The target was vertebrate tumor necrosis factor, alpha-induced protein 8-like protein 2 B.

Target sequence: METFSSKDMALKAQKKILSKMATKSMVQMIIDDTSSEILDELYRVSKEYTGNRSEAQKVVKDLIKVVVKIGVLFRHNRFNEEELKLAQNFQKKLRQGAMTAISFHEVDFTFDKTVMSDILTESRDMLLKLVNTHLTTKSHGRINHVFNHYADPELLTQLYNSSGPLKPHLNKICNGLNKLLENGTL

Starting minibinder sequence: SEKEEFLEELKKSMKDLKKFMKKMYKIFYFDESDGGGPDDDLEIVKEIFNELQQIYDELEEDYNEYLSQ

Structure prediction before any mutation:
Amino acid sequence: METFSSKDMALKAQKKILSKMATKSMVQMIIDDTSSEILDELYRVSKEYTGNRSEAQKVVKDLIKVVVKIGVLFRHNRFNEEELKLAQNFQKKLRQGAMTAISFHEVDFTFDKTVMSDILTESRDMLLKLVNTHLTTKSHGRINHVFNHYADPELLTQLYNSSGPLKPHLNKICNGLNKLLENGTL
Amino acid sequence: SEKEEFLEELKKSMKDLKKFMKKMYKIFYFDESDGGGPDDDLEIVKEIFNELQQIYDELEEDYNEYLSQ
Repeated sequence: METFSSKDMALKAQKKILSKMATKSMVQMIIDDTSSEILDELYRVSKEYTGNRSEAQKVVKDLIKVVVKIGVLFRHNRFNEEELKLAQNFQKKLRQGAMTAISFHEVDFTFDKTVMSDILTESRDMLLKLVNTHLTTKSHGRINHVFNHYADPELLTQLYNSSGPLKPHLNKICNGLNKLLENGTL
Repeated sequence: SEKEEFLEELKKSMKDLKKFMKKMYKIFYFDESDGGGPDDDLEIVKEIFNELQQIYDELEEDYNEYLSQ
């Protein structure tokens, strides 16, 4: 009765927290500092590119709404076996996209706007197929809005211009993506 | 001291979750850029908050249980 094992209690609490956050990668992407910084930099990229604060806020809010809703669909087991396979492929595609974006940033003369745009467009199509009837037509519009915005080859060209005003934002986005890849979130 | 550190981390996680819930509530129910008012996927949004509230309540229960040991 007198003996207290704080390691045992810590393990018990961690196990409960982890089990409650079965979709933690998506929810954690919104909560943790690394994901919050990535979202901030995506906002700044959009704001600089469009010259419009309201448009940039709309894009980022649409992204947040989509991510959180997908997390709920996962946690509540709303996806059938075929959809779960598609979700796994989508997650692999996102990981591939993150690695490609980082590689284009770190290796001179490798950036290809068509390759980056195609990866984002394919990711968009996979996500639309995954959420299909689970989300409303308006939510499908949010997905198109977010992915079409960042898949714009002109935006990507300006983002990867090493002499351009967006380079500091790209640096921070790639640093954040590296952290998410290293900690297993992506 | 390990007990105290763990309780503080658990309490911090609960506080951060509460802050996240407030941010999400604003985005889904009061987004002026979307016309104000509740999101179009209201069933999913209600599930979001039910789930978050349930997680918070279970963490609070664990905190109180751990504190009492």

All structures and binding effects described here were computed rather than measured.

Asp31→His, in the loop between the binder's two helices, was predicted to weaken binding relative to the starting design. The aspartate had formed salt bridges with target Lys61 and Lys65, which a mostly neutral histidine would be unlikely to keep. The variant could not be placed reliably on the target, so that explanation remained an inference.

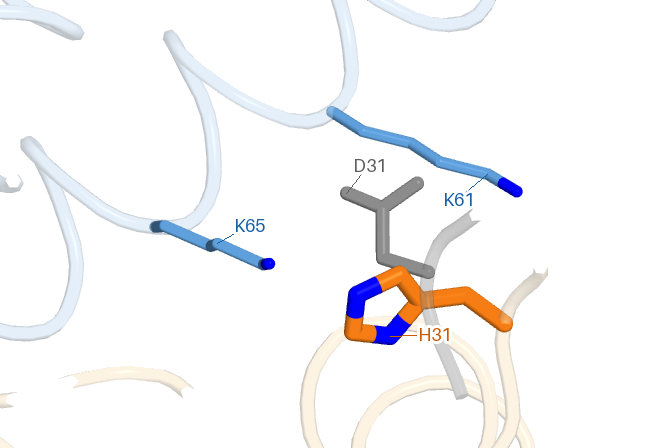
Asp31→His beside target Lys61 and Lys65, with the old side chain in gray, the new one in orange and target residues in blue. Dashes in these pictures mark polar contacts in a single prediction; the text follows the consensus of the predictions, so the two can differ.

Further along the loop, Asp40→Gly left predicted binding about the same. The aspartate had lain against target Thr136 and Lys138, with a hydrogen bond to Thr136 and a salt bridge to Arg142. Glycine only grazed the target, suggesting that those interactions added little overall.

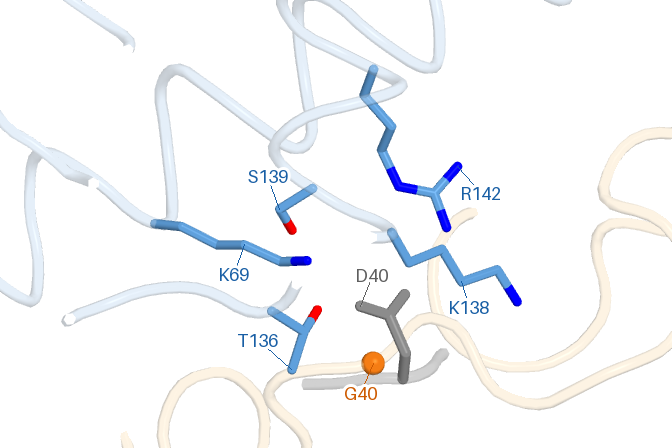
Asp40→Gly with target Thr136, Lys138 and Arg142.

Lys3→Phe, early in the first helix, was not expected to change affinity appreciably. The lysine had made no persistent contact with the target, and the variant's placement was too uncertain to say whether the ring found one.

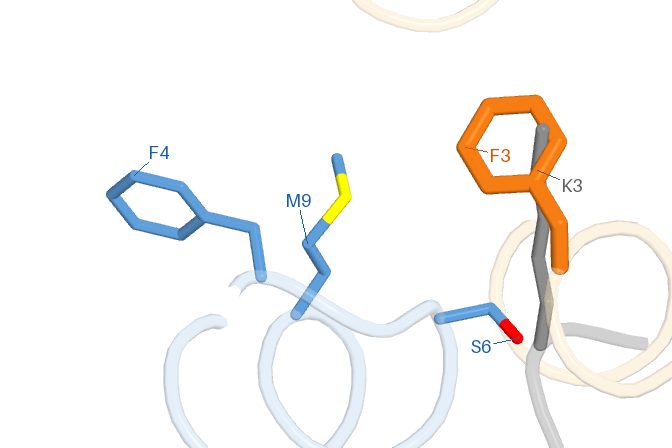
Lys3→Phe with target Phe4, Ser6 and Met9.

In the second helix, Ile44→Leu was predicted to be neutral. Leucine kept the isoleucine's contacts with target Lys69 and Val72 and also reached Leu73. Either branched aliphatic side chain seemed to cover this patch adequately.

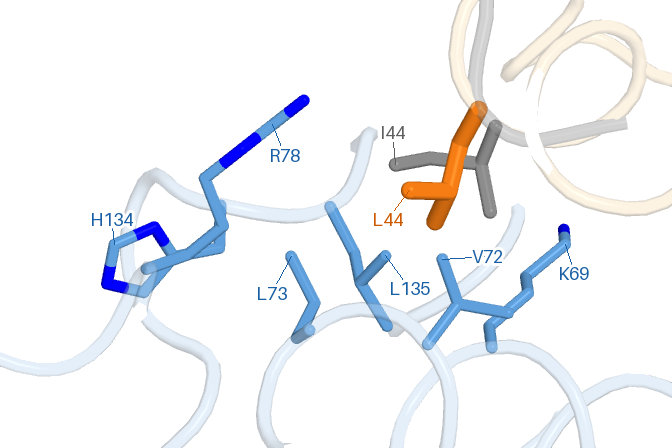
Ile44→Leu with target Lys69, Val72 and Leu73.

Glu65→Trp, late in the second helix, made little difference to predicted binding. The glutamate had no regular partner, whereas tryptophan rested on target Met9. Meanwhile, binder Glu47 traded its salt bridge to target Arg78 for a hydrogen bond to His76, and binder Asp62 lost its packing against target Lys16. Gains and losses may have cancelled, and the starting design remained the running best.

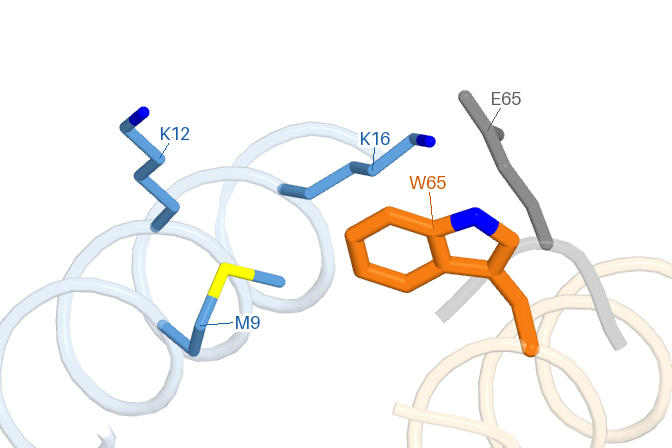
Glu65→Trp with target Met9, Lys12 and Lys16.

Ile27→Leu, near the end of the first helix, was predicted to improve binding greatly and became the running best. Isoleucine had touched target Ile64 and Lys65, and leucine kept both while adding Lys61. Moving the branch one carbon outward probably gave a better fit against the lysines' aliphatic stems, and leucine also favors helices. The gain came despite lost packing at binder Met24 and Asp31 and the loss of binder Asp40's hydrogen bond to target Thr136.

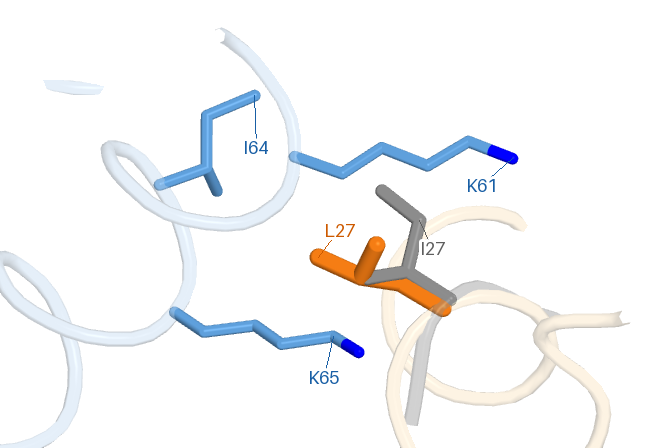
Ile27→Leu with target Lys61, Ile64 and Lys65.

Added to that design, Glu47→Met in the second helix was expected to enhance affinity, and it too was carried forward. In the running best, the glutamate had contacted only target Val72, while methionine stretched across Val72, His76 and Arg78. A flexible, uncharged side chain plausibly suited this partly nonpolar surface. Nearby, binder Glu51 gave up its contacts with target His76 and settled against Arg75.

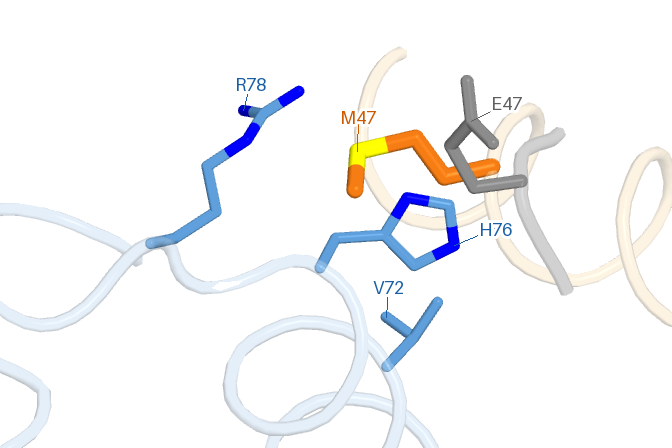
Glu47→Met with target Val72, His76 and Arg78.

The loop mutation Asp34→Leu was predicted to impair binding and was not kept. The aspartate had formed salt bridges with target Lys58, Lys65, Lys138 and Arg142, although it also sat near the target's own Asp62. Leucine removed that repulsion and lay against target Lys58, Lys61 and Lys65, but this apparently could not replace a negative charge in so basic a cluster.

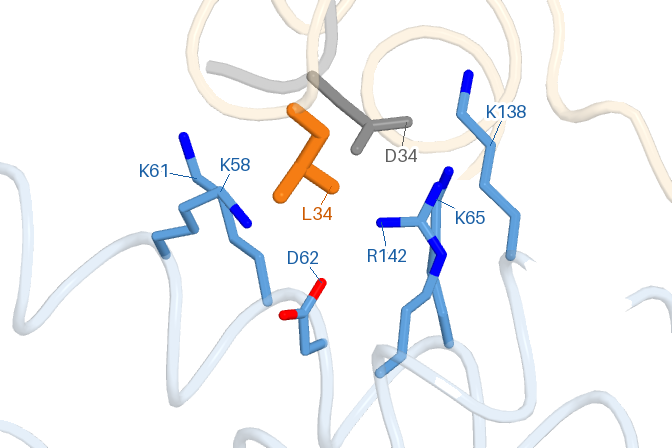
Asp34→Leu with target Lys58, Lys61, Asp62, Lys65, Lys138 and Arg142.

Asp39→Leu, also in the loop, was expected to reduce affinity sharply. The aspartate had paired with target Lys69 and Arg142, and losing that attraction was a likely cause. The modelled complex was too uncertain to show what leucine did instead.

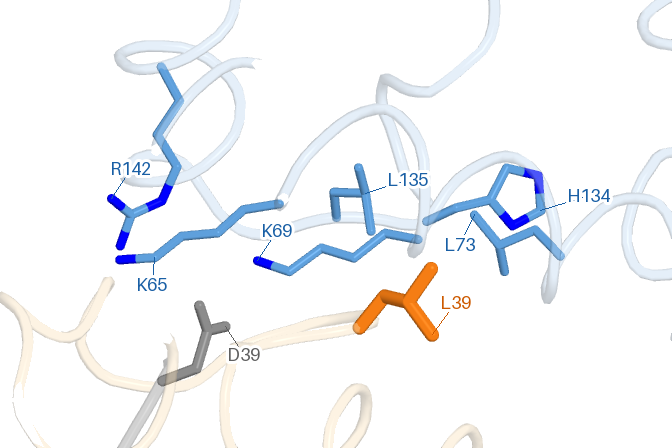
The Asp39→Leu variant laid onto the earlier design's pose, with target Lys65, Lys69 and Arg142.

At the binder's amino terminus, Glu2→Gln left predicted affinity essentially unchanged. Neither residue engaged the target consistently, and a new salt bridge between binder Glu43 and target Arg78 brought no evident benefit.

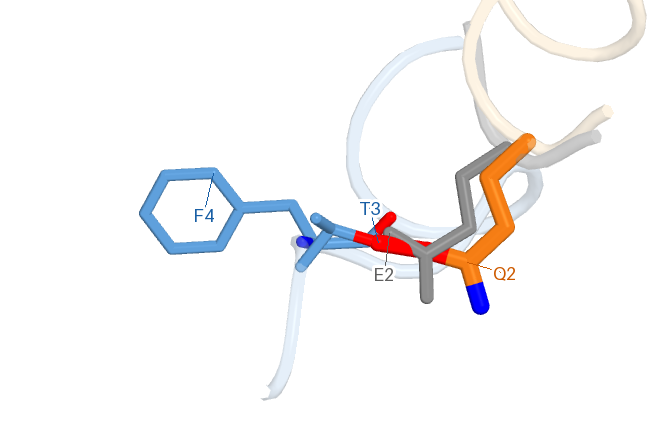
Glu2→Gln with target Thr3 and Phe4, the old binder laid onto the new pose.

Ile55→Ala, in the second helix, was predicted to bind about as well as the running best. Isoleucine had only brushed target Lys24 in that design, and alanine made similarly marginal contact with Lys20 and Lys24. There seemed to be little packing to lose.

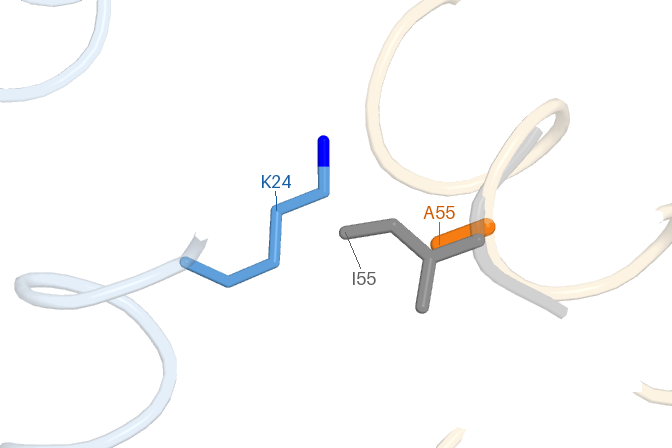
Ile55→Ala with target Lys24.

Back in the loop, Asp41→His was predicted to weaken binding severely. The aspartate had nestled against target Lys69, Leu135 and Thr136, forming a salt bridge to Lys69 and hydrogen bonds to Ser139 and to both the backbone and side chain of Thr136. Histidine still touched Leu135 and Thr136, but the polar network vanished and the binder shifted on the target. The compact carboxylate had probably anchored the loop.

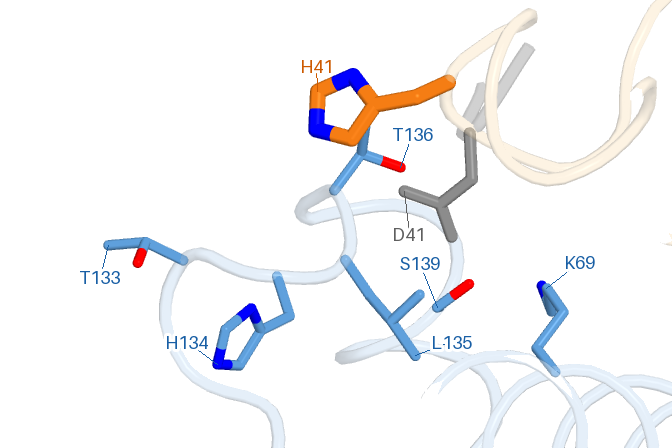
Asp41→His with target Lys69, Leu135, Thr136 and Ser139.

Glu51→Asp shortened a side chain in the second helix with no appreciable effect on predicted binding. Both acids lay against target Arg75 and formed a salt bridge with it. Aspartate added packing and a hydrogen bond with target His76, but these did not translate into a gain, and Glu51 stayed.

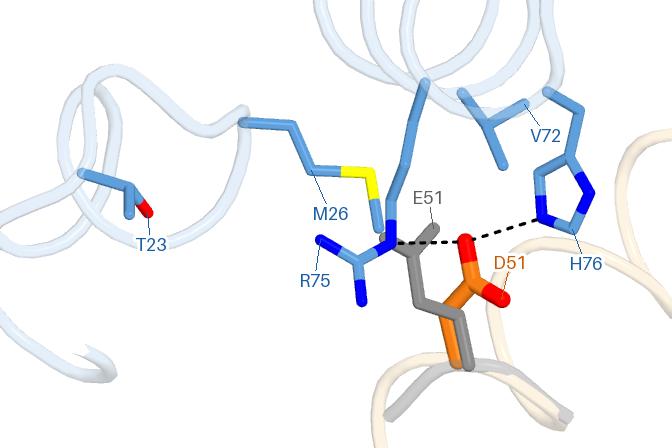
Glu51→Asp with target Arg75 and His76.

Asp31→Arg reversed a charge in the loop and was predicted to impair binding substantially. The salt bridges to target Lys61 and Lys65 disappeared, arginine found no lasting partner, and the binder moved, with its Asp34 losing a salt bridge to target Lys138. Together with the histidine variant, this suggested that the position needed a negative charge, with arginine probably repelled by the lysines.

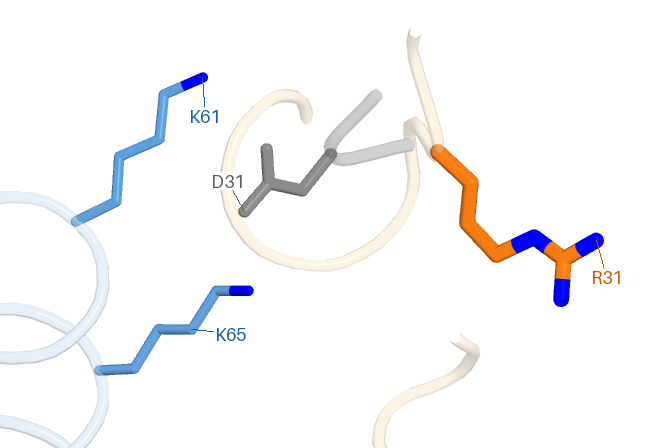
Asp31→Arg with target Lys61 and Lys65.

Ile48→Phe, in the second helix, was predicted to strengthen binding and became the running best. Isoleucine had contacted target Val68, Lys69 and Val72. Phenylalanine kept both valines and exchanged Lys69 for Val27, so the larger ring probably filled this hydrophobic surface more completely. Elsewhere, binder Ile44 regained target Val72, binder Lys3 met target Phe4, and binder Glu51 swapped its packing against target Arg75 for a hydrogen bond to His76.

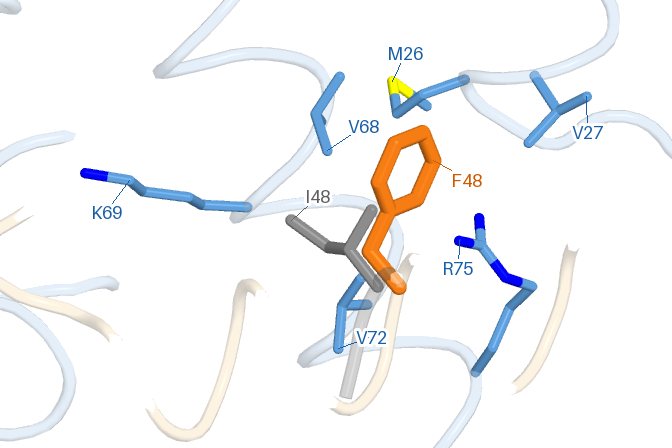
Ile48→Phe with target Val27, Val68, Lys69 and Val72.

The best design overall carried Ile27→Leu/Glu47→Met/Ile48→Phe. It was predicted to bind far more strongly than the starting design, and its interface was modelled with confidence.

Final sequence: SEKEEFLEELKKSMKDLKKFMKKMYKLFYFDESDGGGPDDDLEIVKMFFNELQQIYDELEEDYNEYLSQ

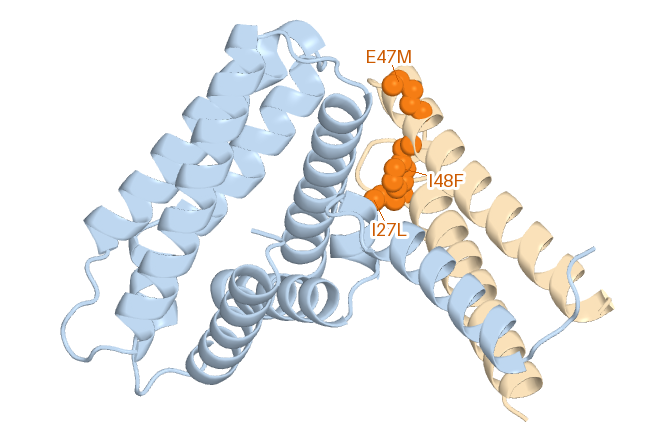
The whole final complex, with the target in pale blue, the binder in pale orange and the side chains that differ from the start as orange spheres.

Taken together, the predictions favored a binder with two helices presenting hydrophobic faces, joined by an acidic loop. On the helices, they preferred leucine at position 27 against target Lys61, Ile64 and Lys65, methionine at 47 across target Val72, His76 and Arg78, and phenylalanine at 48 among target Val27, Val68 and Val72. Position 44 accepted isoleucine or leucine, and position 51 either acid opposite target Arg75. Binder Phe6, Leu10, Phe20, Met24, Phe28, Leu59 and Tyr66 supplied further packing, and binder Glu58 and Asp62 paired with target lysines, although none of these was varied. The mutations tried at positions 2, 3, 40, 55 and 65 mattered little.

In the loop, the predictions favored aspartate at positions 31, 34, 39 and 41, facing target Lys58, Lys61, Lys65, Lys69, Lys138 and Arg142, with binder Asp41 also hydrogen bonding to target Thr136 and Ser139. The changes to avoid were those that replaced these carboxylates with neutral or positive side chains, since every such variant was expected to reduce affinity.